The target is the capsular polysaccharide assembling protein CapF C-terminal domain-containing protein from Nitrosomonadales.

Target sequence: MKRIEPYMRREDARGKLIGLMNEGLWEEFNYLETGAGQVRGNHYHEKTLELFFIIDGEVDIVIVRPDGEVINDHLVAGDMVLIEPGETHTFYCLTNTRWINFLTNRFDQDNPDLHFNN

Starting binder sequence: MEKTQEELLEEAWEKIKELIEEYEKSEDPKEGFGKMHIKLNFLIRKSKLNEEAIEELAKRYEKYVEEKGKDLDLVKEFGLGIFNSVRSKDDPV

Computed backbone of the complex, before any changes:
């Protein structure tokens, strides 16, 4: 997992612009709302990279890498993270959370790039 | 030979209670909860339980955890979230 900085931040009398990502090829964009005490993920991808941006909320993330390394982190509004292939990722939403993700490979409901640890 | 949904439900429930008891004995609550989450995910995904049975397990889980008291903070806070996650349709997360 890598923490990624937005490539641009601007603020003026009209308000704020946050340029999240201007590199790479992305096939899918999703908006998510997740209630306090709810959980998402607990799987990994073989090919897909995912970028997550927290609009509002607090989320604990747990990453398990293919070598067994465990990474724990705490995400807040404005944080952005890149999830790499092979990383098992689980999001524990501590608060009501509004967030977005980007995927390099579009989700195929008939043949999803989703894999689970035993 | 083939087990009914009711038989599968009861077997799964006994295993869930064992997982909660294991968590209660853990020295590190975060580590213990992470292990419980993995085992619960495996249990539900491999169980061949229908949606009605999984809903019943979630109800039993909620009642059981409520009766156990405050020593189960993570299980109370995120336990139903785990059930909702493991029973959900595949999604792009």
């Amino acid at each position: 997992m890598k923490r990624i900085e937005p490539y641009m931040r601007r603020e003026d009398a009209r308000g704020k612009l946050i340029g999240l990502m201007n590199e790479g090829l992305w096939e899918e964009f999703n908006y998510l709302e997740t209630g306090a005490g709810q959980v998402r993920g607990n799987h990994y991808h073989e090919k897909t990279l995912e970028l997550f941006f927290i609009i509002d909320g607090e989320v604990d993330i747990v990453i398990v890498r293919p070598d067994g390394e465990v990474i724990n982190d705490h995400l807040v509004a404005g944080d952005m993270v890149l999830i790499e292939p092979g990383e098992t990722h689980t999001f524990y939403c501590l608060t009501n959370t509004r967030w977005i993700n980007f995927l390099t490979n579009r989700f195929d409901q008939d043949n999803p790039d989703l894999h689970f640890n035993n | 030979m083939e087990k009914t949904q009711e038989e599968l439900l009861e077997e799964a429930w006994e295993k869930i209670k064992e997982l909660i008891e294991e968590y209660e004995k853990s020295e590190d609550p975060k580590e213990g909860f992470g292990k419980m989450h993995i085992k619960l995910n495996f249990l539900i995904r491999k169980s061949k339980l229908n949606e009605e049975a999984i809903e019943e397990l979630a109800k039993r889980y909620e009642k059981y955890v409520e009766e156990k008291g405050k020593d189960l903070d993570l299980v109370k806070e995120f336990g139903l979230g785990i059930f909702n996650s493991v029973r959900s349709k595949d999604d792009p997360v």

Every structure and every effect on binding described here comes from computation, not from experiment.

## Ser85 to asparagine

What does asparagine in place of the binder's Ser85 do? The mutant is predicted to bind much more tightly and becomes the current lead. On helix 4, serine only rests against the target's Val39. Asparagine keeps that contact, and its longer amide side chain reaches the backbone of target Gly41 to make a hydrogen bond, the likely source of the gain. Binder Ile82 also meets Val39, while binder His37 loses its hold on target Tyr92.

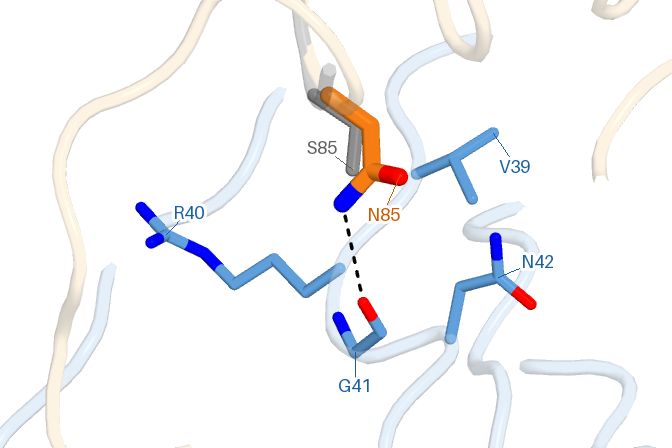
Asparagine in place of Ser85 near target Val39 and Gly41, with the old side chain in gray, the new one in orange and target residues in blue. The close-ups each come from a single predicted structure, whose polar contacts are dashed; the text counts only contacts that most of the models share.

## Gly81 and Pro92

How does the binder fare with proline in place of Gly81 and tryptophan in place of Pro92? Predicted binding is far weaker, and the mutant has no reliable pose. Gly81 only grazes target residues 37 to 39, but it lies in helix 4, which proline could distort. Pro92, in the C-terminal tail, sits against target Phe107 and hydrogen-bonds through its backbone to Asn101; tryptophan may be too bulky there. Either replacement could be responsible.

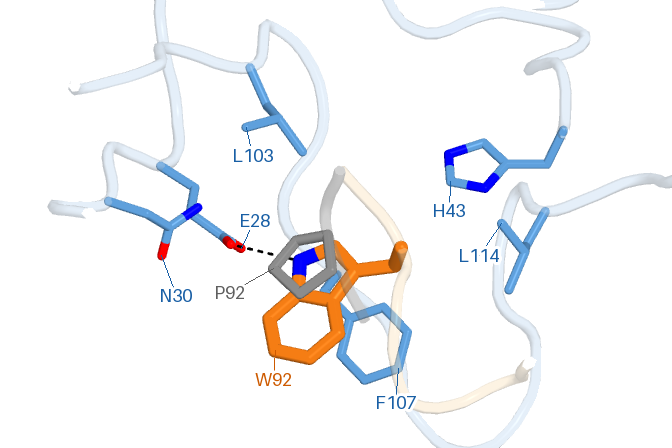
Tryptophan in place of Pro92, with target His43, Leu103, Phe107 and Leu114.

## Val93 to histidine

What about histidine in place of Val93, the binder's C-terminal residue? This brings a large predicted loss, with no dependable pose. Valine nestles against the target's Arg40, Phe52 and Phe91, while its backbone hydrogen-bonds to a cluster of target histidines. A larger, polar ring may not fit this partly aromatic pocket.

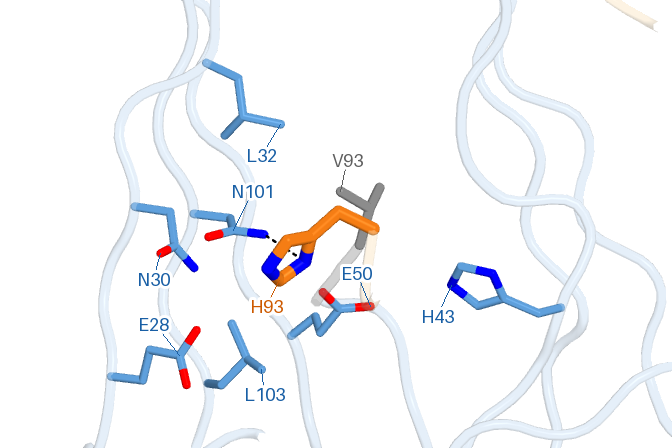
Histidine in place of Val93, with target Leu32, His43, Glu50 and Asn101.

## Asn85 to valine

What happens with valine in place of the binder's Asn85? Predicted binding is sharply reduced, and the model cannot place the binder with confidence. Valine might seem a natural partner for target Val39, but its side chain cannot hydrogen-bond to the Gly41 backbone. Its branched shape also suits a helix poorly, which may add to the cost.

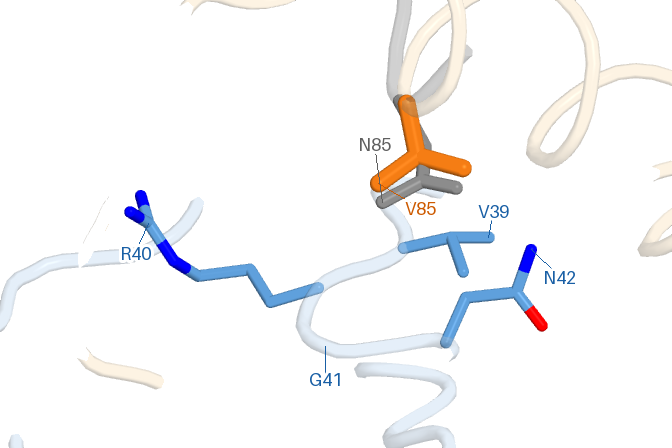
Valine in place of Asn85, beside target Val39 and Gly41.

## Arg45 and Pro92

How do leucine in place of Arg45 and methionine in place of Pro92 work together? The mutant is predicted to bind much more weakly. Leucine, on helix 2, still touches target Phe116, and methionine still touches Phe107, but the backbone hydrogen bond from position 92 to target Asn101 disappears. The tail seems to shift: binder Asp90 leaves target Leu114, and Val93 picks up target Leu32 and Trp99. Proline's rigidity may help set this tail, though the pair cannot be separated here.

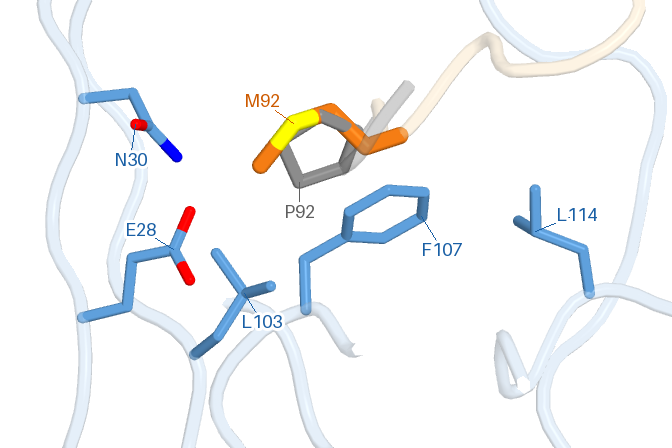
Methionine in place of Pro92, with target Leu103, Phe107 and Leu114.

## Phe42 to isoleucine

Does isoleucine in place of the binder's Phe42 make a difference? Predicted binding is essentially unchanged, so phenylalanine stays. In the current lead, this helix 2 ring only brushes Asn118 at the end of the target chain. Isoleucine sits against the same residue more fully, but a hydrophobic contact with a polar terminus probably offers little.

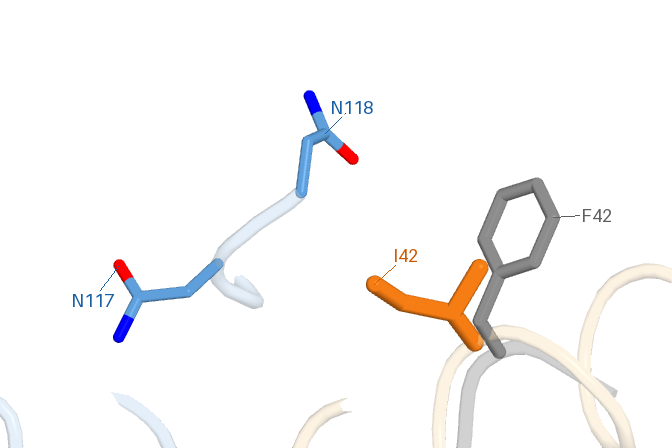
Isoleucine in place of Phe42, near target Asn117 and Asn118.

## Glu77 to tyrosine

What comes of tyrosine in place of Glu77 on the binder's helix 4? It is predicted to impair binding. Glutamate hardly reaches the target's Gly37 and Leu94, whereas tyrosine lies against both and hydrogen-bonds to the Leu94 backbone. Binder His37 also regains target Tyr92. However, binder Ile82 loses target Val39, and Val93 loses target Phe91. Accommodating the ring may unsettle more valuable contacts, though the explanation is uncertain.

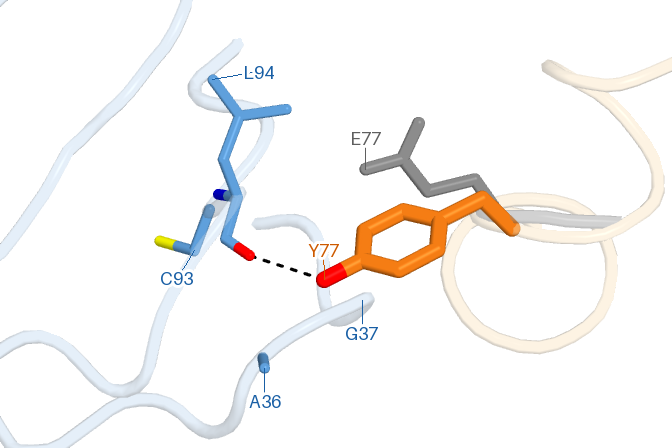
Tyrosine in place of Glu77, with target Gly37 and Leu94.

## Gly34 and Asp90

What follows from isoleucine in place of Gly34 and asparagine in place of Asp90? Predicted binding is improved, and both replacements join Asn85 in the current lead. Glycine made no lasting contact, while isoleucine reaches from helix 2 to the target's Val62 and may also steady the helix. In the tail, asparagine keeps aspartate's contact with target Leu114 without putting a charge beside that hydrophobic residue.

Binder His37 also recovers its packing and hydrogen bond with target Tyr92 and adds a backbone hydrogen bond to Asn42, although binder Ile82 leaves Val39. Neither replacement can take sole credit.

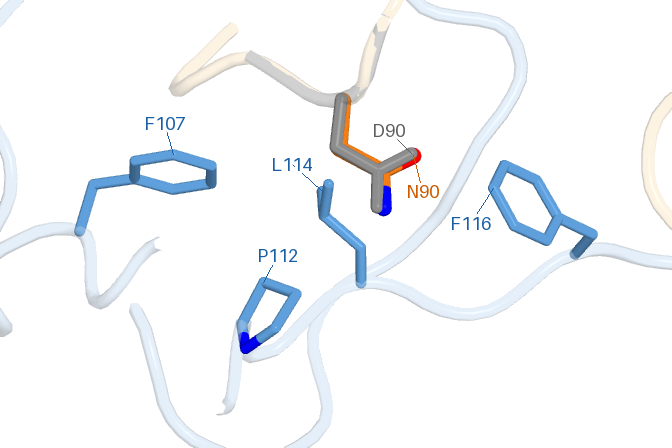
Asparagine in place of Asp90, with target Phe107, Pro112, Leu114 and Phe116.

## Arg45 and Phe78

What is the effect of leucine in place of Arg45 along with tyrosine in place of Phe78? Predicted binding is much weaker. Leucine again keeps the contact with target Phe116. On helix 4, Phe78 lies across the target's Gly37, Tyr92, Cys93 and Leu94, but tyrosine holds only Gly37 and Tyr92, perhaps because its hydroxyl displaces the ring. Binder His37 also loses its side-chain hydrogen bond to target Asn42. Both replacements remain suspects.

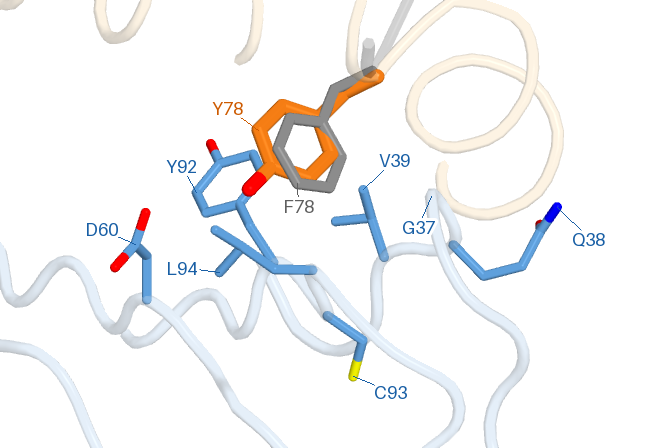
Tyrosine in place of Phe78, with target Gly37, Tyr92, Cys93 and Leu94.

## Val75 and Glu77

Do isoleucine in place of Val75 and threonine in place of Glu77 matter? Predicted binding stays about the same, and neither is kept. Both binder positions are on helix 4. Residue 75 has no stable contact with the target in either form, and threonine at 77 only skims target Gly37, so there seems little to gain or lose.

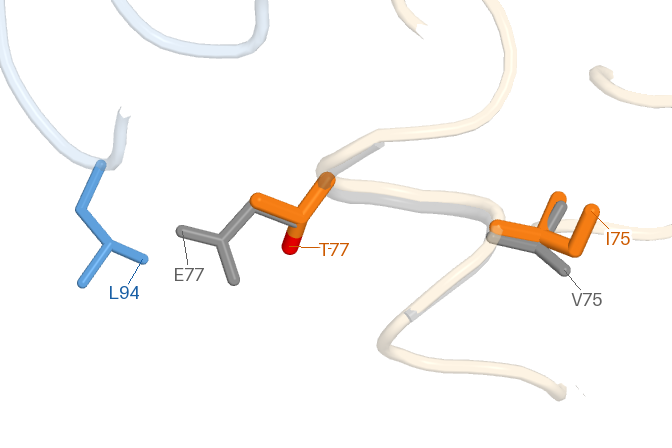
Threonine in place of Glu77 and isoleucine in place of Val75, with target Leu94.

## Arg45 to leucine

What does leucine in place of the binder's Arg45 do by itself? It causes a large predicted loss, so it could account for the results of both earlier pairs that contained it. The contacts do not show why, since both side chains touch target Phe116. Arginine's long reach, or an attraction between its positive charge and the aromatic ring, may supply something leucine cannot.

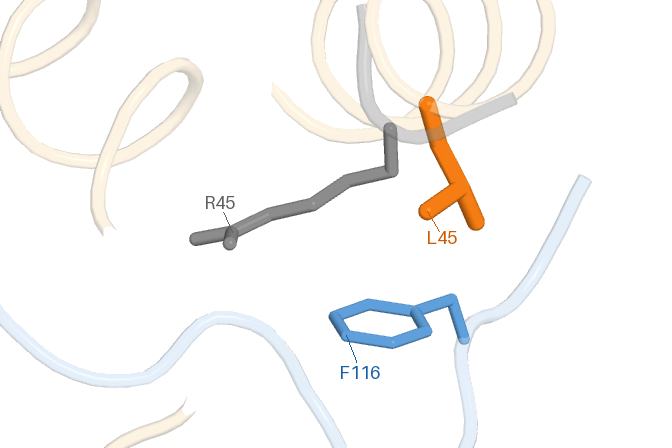
Leucine in place of Arg45, beside target Phe116.

## Phe78 and Asn84

How does the binder respond to tyrosine in place of both Phe78 and Asn84? This mutant is predicted to bind far more weakly. Tyr78 again loses the target's Cys93 and Leu94. Farther along helix 4, Asn84 hydrogen-bonds to target Gln38, which Tyr84 only brushes. Binder His37 loses its backbone hydrogen bond to target Asn42 as well. Each replacement gives up a contact, so the cost cannot be assigned to one.

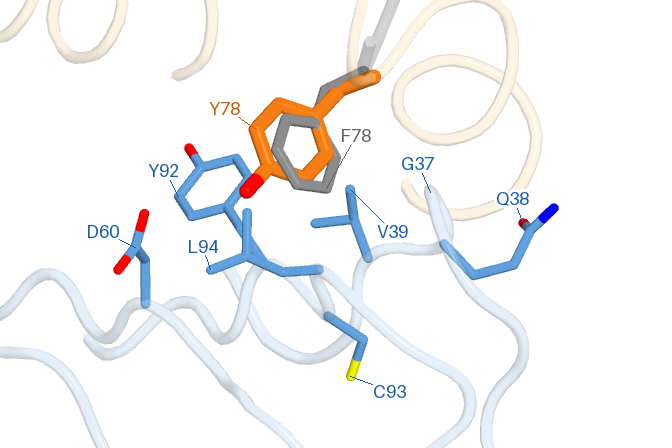
Tyrosine in place of Phe78, with target Gly37, Tyr92, Cys93 and Leu94.

## Met36 and Glu77

What if the binder has phenylalanine in place of Met36 and threonine in place of Glu77? Predicted binding is greatly reduced. Thr77 again just grazes target Gly37, and its presence in an earlier neutral pair points suspicion at Phe36. Position 36 has no steady target contact, but a rigid ring could disturb how helix 2 packs within the binder. Consistent with that, binder His37 loses its backbone hydrogen bond to target Asn42, and binder Asn41 no longer rests against that residue.

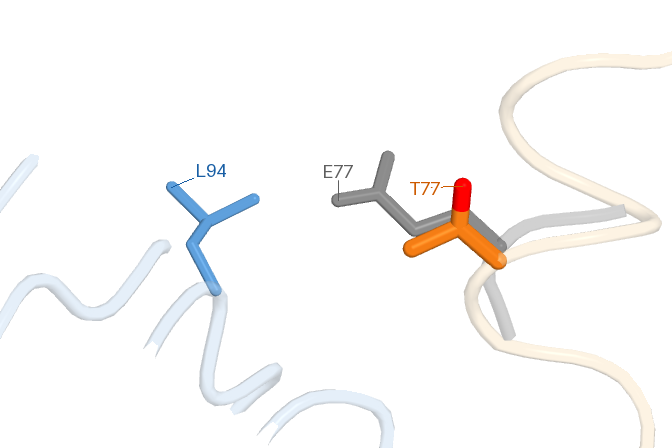
Threonine in place of Glu77, near target Leu94.

## Ile20 and Met36

What about valine in place of Ile20, on helix 1, with phenylalanine in place of Met36? The pair is predicted to impair binding severely. Neither binder position holds on to the target before or after, so the interface contacts offer no explanation. Phe36 is shared with the previous mutant, which suggests a problem with internal packing, though the smaller Val20 could contribute.

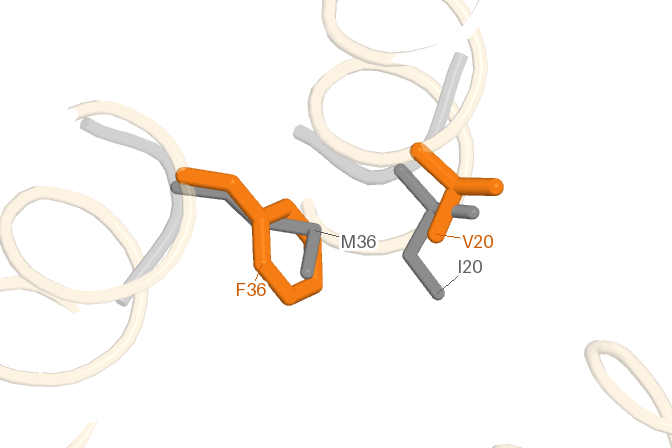
Valine in place of Ile20 and phenylalanine in place of Met36, with no target residue close enough to draw.

## Glu77 to lysine

Does reversing a charge, with lysine in place of the binder's Glu77, have an effect? Predicted binding is about unchanged, and glutamate stays. Lysine makes only glancing contact with target Gly37 and loses glutamate's faint touch on Leu94. Neither forms a salt bridge with the target, which probably explains why the charge matters so little.

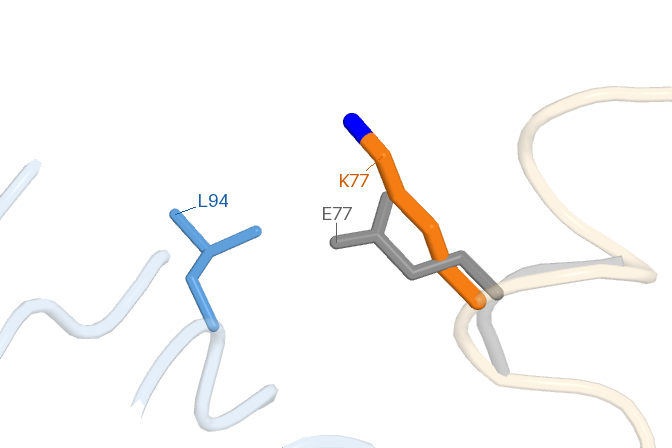
Lysine in place of Glu77, near target Leu94.

## Asn85 and Val93

How do glutamine in place of Asn85 and aspartate in place of Val93 fare? Predicted binding is weaker. Glutamine keeps the contacts with target Val39 and Gly41, reaches Arg40 and adds a hydrogen bond to Asn42. Aspartate hydrogen-bonds to target His43 and His89, but loses Phe91 and brings a negative charge close to Glu50. Binder Pro92 also loses its backbone hydrogen bond to target Asn101. Repulsion and poorer packing at position 93 seem the likelier cause, although neither replacement is tested alone.

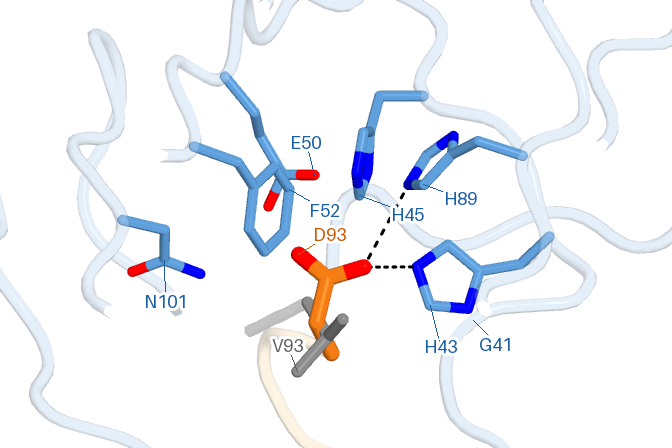
Aspartate in place of Val93, with target His43, Glu50, Phe52 and His89.

## What the target wants

The best design carries Ile34, Asn85 and Asn90. It is predicted to bind much more tightly than the starting binder, and its interface is modelled with confidence.

Final sequence: MEKTQEELLEEAWEKIKELIEEYEKSEDPKEGFIKMHIKLNFLIRKSKLNEEAIEELAKRYEKYVEEKGKDLDLVKEFGLGIFNNVRSKNDPV

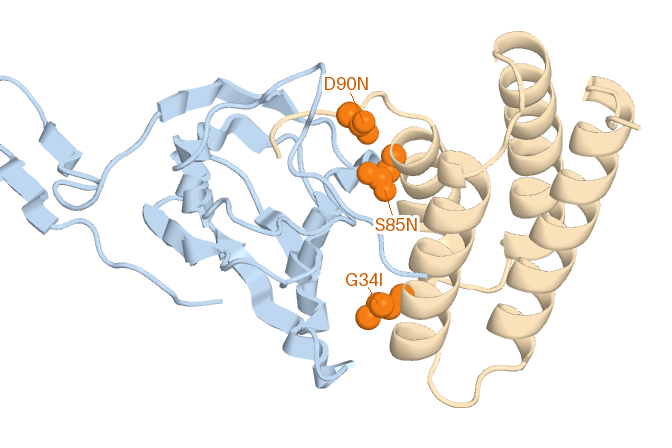
The final complex, with the target in pale blue, the binder in pale orange and side chains that differ from the start as orange spheres.

On helix 4, the predictions favor an amide at position 85 that can reach the target's Gly41 backbone, with asparagine clearly ahead of serine and valine. They also support keeping Phe78 against the target's Tyr92, Cys93 and Leu94, and Asn84 bonded to Gln38, though these positions were changed only in pairs.

On helix 2, they favor arginine over leucine at 45, beside target Phe116. Hydrophobic Ile34 against target Val62 is favored in combination with neutral Asn90 against Leu114. The binder's Phe33, His37 and Asn41, never replaced, complete the modelled contact around target Tyr92 and Asn42.

In the tail, the best model has Asp91 in a salt bridge with target Arg40, Pro92 against Phe107, and a small hydrophobic Val93 whose backbone meets the target's histidines. The predictions argue against histidine at 93, and probably against a negative side chain there, near target Glu50.

Binder positions 42, 75 and 77 show no predicted gain from the replacements tried. Tyrosine at 77 and, probably, phenylalanine at 36 are best avoided: even residues that contribute little direct contact can carry a predicted cost when changed.